Q: The target is probable cold shock protein A from Mycobacteriaceae: MAQGTVKWFNGEKGFGFIAPDSGDQDLFVHYSEIQGSGFKSLEENQRVQFEVGQGPKGPQATQVSAV

The starting nanobody is: EVQLVESGGGLVQPGGSLRLSCAASGRTSIIGSEAWFRQAPGQEREFVAGILILFEVTLYADSVRGRFTNSRDNSKNTLYLQMNSLRAEDTAVYYCAAARSFSLTWLTKPEKMDYWGQGTLVTVSS

Co-folded model of the target and the binder:
Amino acid sequence: MAQGTVKWFNGEKGFGFIAPDSGDQDLFVHYSEIQGSGFKSLEENQRVQFEVGQGPKGPQATQVSAV
Amino acid sequence: EVQLVESGGGLVQPGGSLRLSCAASGRTSIIGSEAWFRQAPGQEREFVAGILILFEVTLYADSVRGRFTNSRDNSKNTLYLQMNSLRAEDTAVYYCAAARSFSLTWLTKPEKMDYWGQGTLVTVSS
């Protein structure tokens, strides 16, 4: 899995962006990809791990969890 | 390819307003993000405001937050910068830029932009 830092997340809109440690462009993350049993949200500057995929709007992060 | 053409620059008094336009043409469907940068004499280009087009996420430099409003008319592929409460330090050539990416991290970095306009001069002077 890759690692990165949450750049921005909006719980009302249900999506955000992750800056990967690789230095590549930010990855879109939809709240449905956040792993766990509670309220699915991310905090700015939170460290996360994820898989890189492609979505209809470009590269995206999947299977996102806290590190 | 993509062409960007800025307009709306001019001379204005402190406290005044201007609205800049950036018309995009060509293969505009590949554009993921757009931004305004400015360059004063003897300075490097600095980020002013930007937008991730499909996500409608807008970012502002601290120096312009609350005074400038970035917006986009997607049907015309035109980016606008409404500049209010202008100050002498806002004097600069304003550039429109576009990138194929939608990265907020890259939006503030001139070196990550793929396309640039020619620039439009804004002079704020009494």

How does it sit?

A: It has no reliably predicted position on the target. All structures and binding changes here are computed, and none is confirmed by measurement. Residues are numbered sequentially along each chain, not by an antibody scheme.

Q: If we make F102→S in the binder's CDR3, do we lose predicted affinity?

A: Yes, it falls. Neither design settles into a pose, so contacts cannot say why losing the ring hurts.

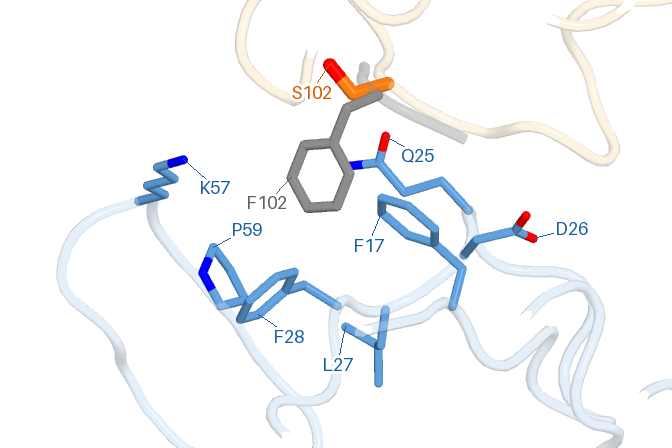
F102→S near target F17, F28 and K57, with the old side chain gray, the new one orange and target residues blue. Dashes in these pictures mark polar contacts in a single prediction; the text follows the consensus of the predictions, so the two can differ.

Q: What is the expected affinity change for S101→V, next door?

A: A decrease. Placement stays uncertain with either serine or valine, leaving the drop unexplained.

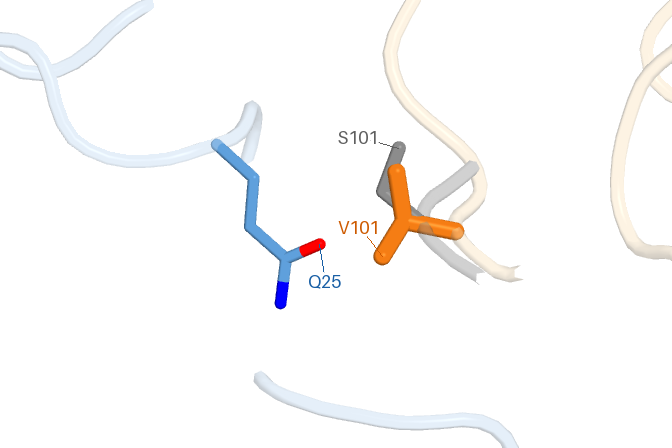
S101→V beside target Q25.

Q: Would you expect L54→S in CDR2 to loosen the binder's hold?

A: No, it is predicted to tighten it. A defined pose appears, with S54 against target K57. A polar residue may suit that lysine's surroundings better than leucine. This becomes the running best.

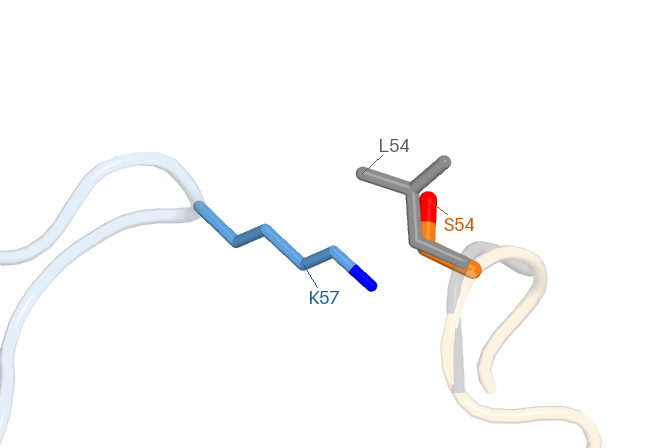
L54→S beside target K57.

Q: Verdict on S54→Q?

A: Neutral in the predictions. Glutamine rests against target K57 just as serine does, suggesting room for polar side chains of different lengths. S54 stays.

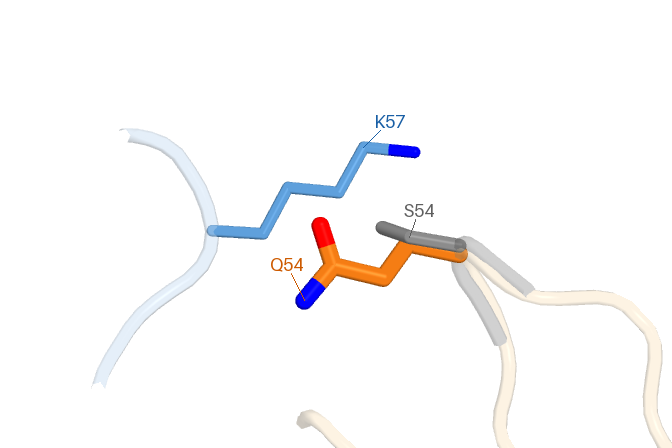
S54→Q beside target K57.

Q: Is the CDR3 variant S103→T predicted to bind more strongly than the running best?

A: No, far more weakly. S103 lies against target Q25 and D26, hydrogen-bonding to both the backbone and side chain of D26. Threonine keeps the hydroxyl, yet the pose becomes uncertain, perhaps because its extra methyl crowds a tight spot.

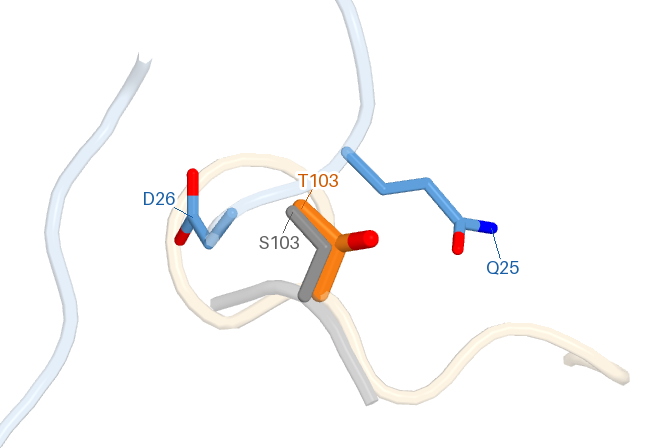
S103→T with target Q25 and D26.

Q: Will F102→M + T105→K let the binder engage more strongly?

A: No, much less strongly, by prediction. Binder F102 packs against target F17, K57, G58 and P59, while T105 hydrogen-bonds to target D26 through backbone and side chain. The variant gives up a ring and a hydroxyl and has no dependable pose. Either loss could be responsible.

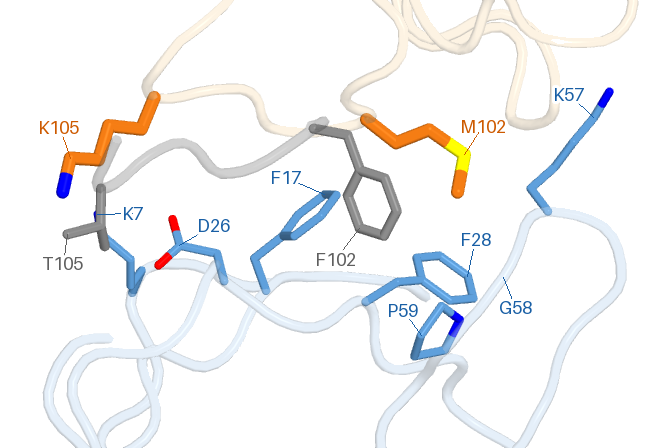
F102→M + T105→K with target F17, D26, K57 and P59.

Q: If we make W106→Q in CDR3, does predicted affinity fall?

A: Yes, sharply. The tryptophan covers target loop residues D24 and Q25, and with glutamine the binder has no clear placement. These polar neighbours may want a broad surface more than another polar group.

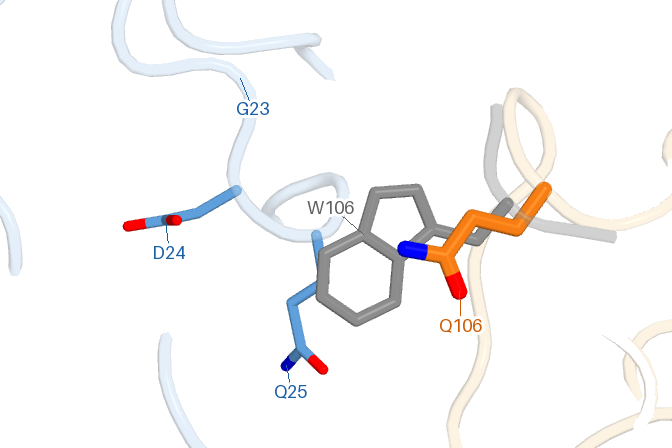
W106→Q with target G23, D24 and Q25.

Q: What affinity change is expected for F102→W?

A: An increase. Tryptophan keeps phenylalanine's contacts and also reaches target D26, L27 and F28. Its backbone hydrogen-bonds to target Q25, and its side chain to the backbone of target K57, although binder S103 slips off Q25. The larger ring and its NH, which phenylalanine lacks, plausibly explain the gain. W102 joins S54 in the running best.

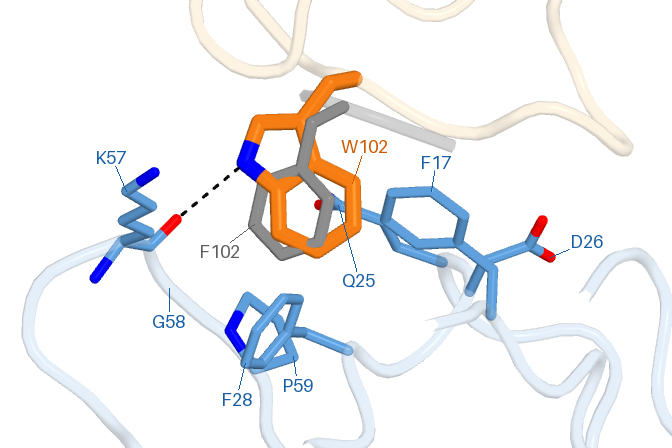
F102→W among target F17, Q25, D26, F28 and K57.

Q: Would you expect W106→L to loosen the hold?

A: Yes, it is predicted to loosen greatly. The tryptophan's packing on target D24 and Q25 gives way to an unresolved pose. Since leucine and glutamine both fall short, the large flat ring probably matters more than hydrophobicity alone.

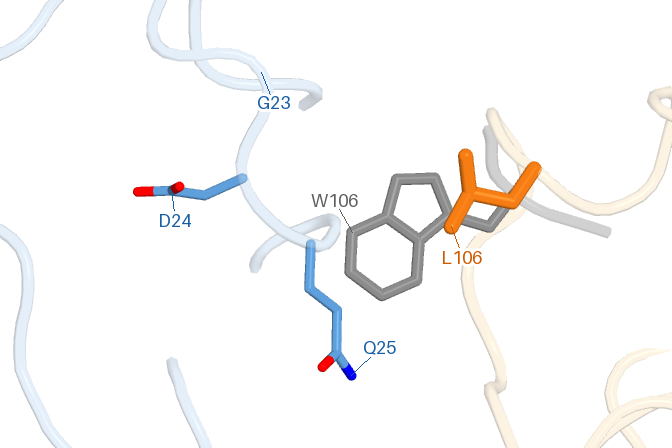
W106→L with target G23, D24 and Q25.

Q: Verdict on V57→S + T105→D?

A: Strongly detrimental in the predictions, with no settled pose. Binder V57, in CDR2, loses a nonpolar side chain that sits on target W8 and F15. Aspartate at 105 would put a negative charge beside target D26, where threonine hydrogen-bonds. Both could hurt, and their effects cannot be separated.

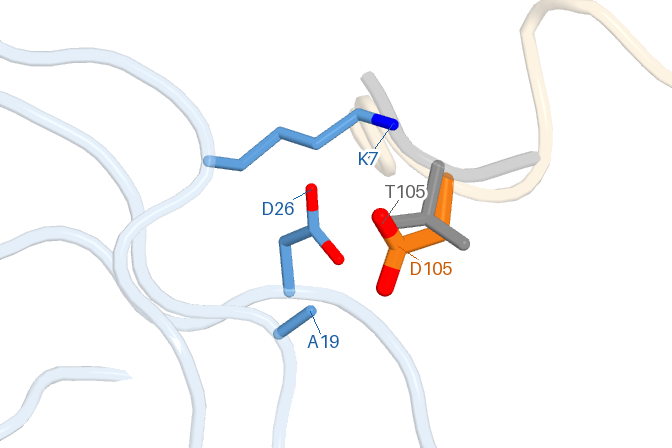
T105→D, laid onto the earlier design's pose, with target K7, A19 and D26.

Q: Is T105→W a stronger predicted binder than the running best?

A: No, far weaker. Tryptophan removes the hydroxyl that bonds to target D26 and adds considerable bulk, and the pose is no longer reliable. All three variants replacing T105 fare badly, which fits a need for a small hydrogen-bond donor, though only this one isolates the position.

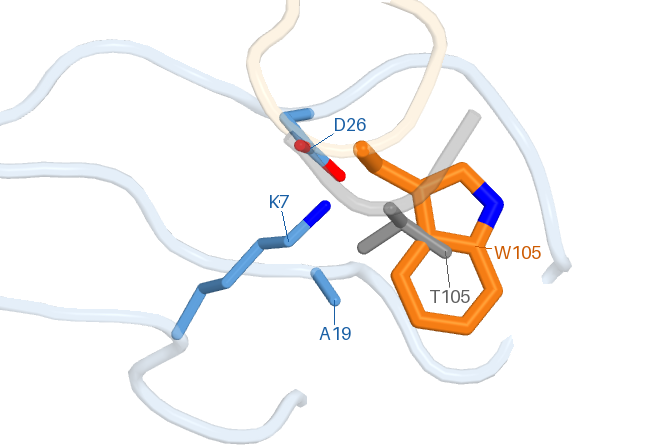
T105→W with target K7, A19 and D26.

Q: Will F55→W + S103→R make the binder engage more strongly?

A: No, predicted engagement is much weaker. F55, in CDR2, nestles among target F15, F17, F28 and K57, and S103 hydrogen-bonds to target D26. With both enlarged, no clear pose remains. Arginine might pair with an aspartate, but even threonine is poorly tolerated at 103, so crowding is plausible. The effect of F55→W alone is unknown.

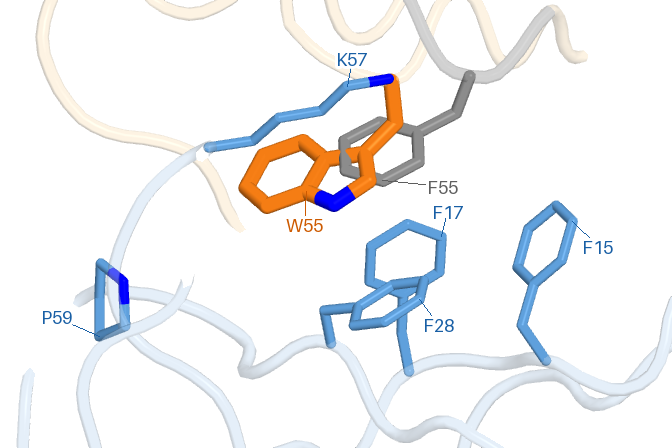
F55→W with target F15, F17, F28 and K57.

Q: If we make S101→N + W102→E, do we lose predicted affinity?

A: Yes, a great deal, and the placement turns uncertain. Binder S101 only grazes target Q25, whereas W102 packs widely and makes two hydrogen bonds. That makes W102→E the likelier cause, though this pair cannot establish it.

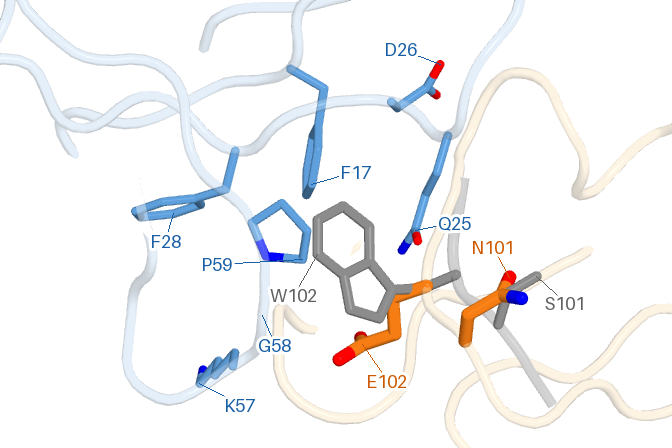
S101→N + W102→E with target F17, Q25, D26, F28 and K57.

Q: What is the expected affinity change for W102→E alone?

A: A large decrease, again without a dependable pose, so this substitution is damaging enough by itself. Glutamate probably cannot replace the ring's packing on target F17 and F28, and it would bring negative charge near target D26.

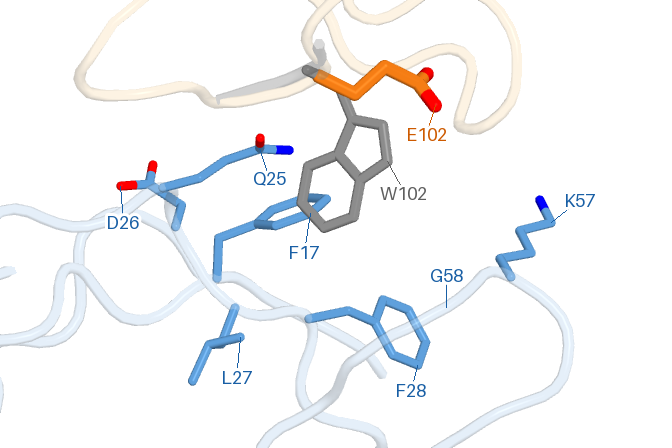
W102→E with target F17, D26, L27, F28 and K57.

Q: Would you expect G32→Q + M113→Y, in CDR1 and CDR3 respectively, to loosen the hold?

A: No, it is predicted to tighten greatly. Neither position touches the target consistently, before or after, and binder W102 even loses contact with target G58 and P59. The contacts do not explain the gain. The pair might support the binder's loops, but neither substitution can be credited alone. Both enter the running best.

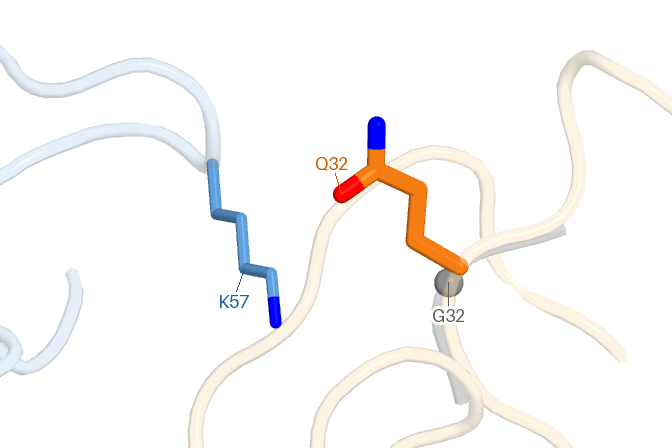
G32→Q with target K57.

Q: Verdict on L104→Y in CDR3?

A: Beneficial, by prediction. Leucine packs against target W8 and F17, and its backbone hydrogen-bonds to target D26. Tyrosine keeps all this and reaches target K7, probably because its longer, flat side chain suits the aromatic patch and adjoining lysine. Binder V57 also gains contact with target F17, while W106 leaves target D24. Y104 is kept.

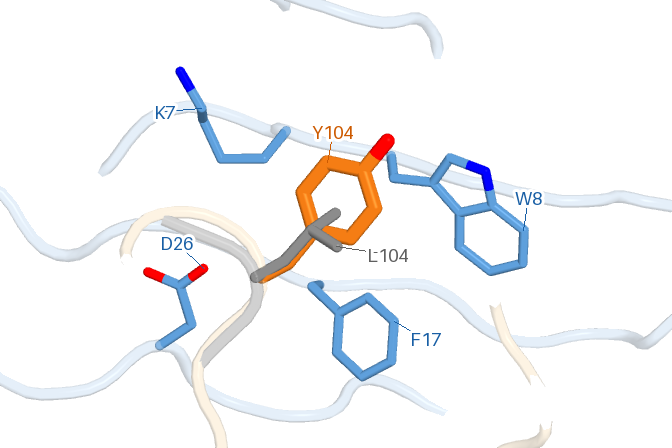
L104→Y with target K7, W8, F17 and D26.

Q: Which design is best overall?

A: The one carrying G32→Q + L54→S + F102→W + L104→Y + M113→Y. It has a confidently modelled interface and is predicted to bind far better than the start: EVQLVESGGGLVQPGGSLRLSCAASGRTSIIQSEAWFRQAPGQEREFVAGILISFEVTLYADSVRGRFTNSRDNSKNTLYLQMNSLRAEDTAVYYCAAARSWSYTWLTKPEKYDYWGQGTLVTVSS

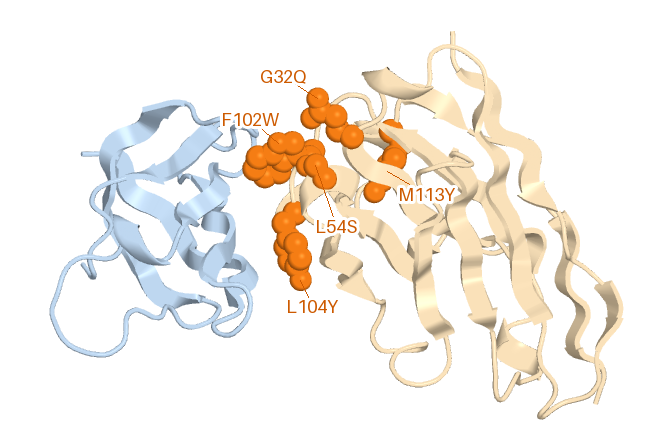
The final complex, with the target pale blue, the binder pale orange and side chains that differ from the start as orange spheres.

Q: What does this target want from a binder?

A: The predictions favor covering its aromatic strand residues, W8, F15, F17 and F28, with rings and nonpolar side chains. Binder W102 and Y104 do this from CDR3, joined by L52, F55 and V57 from CDR2, and all five touch target F17.

They also favor hydrogen bonds to target D26, made by the hydroxyls of binder S103 and T105 and the backbones of Y104 and T105. On the flanks, they prefer tryptophan at binder 106 against target Q25, and a polar residue at 54, where serine's backbone ends up bonded to target K57. Q32 and Y113 are best kept as a pair, despite making no steady contact.

The predictions argue against enlarging binder S103 or T105, even by a methyl at 103, against giving up the rings at 102 or 106, and against an acidic side chain at 102.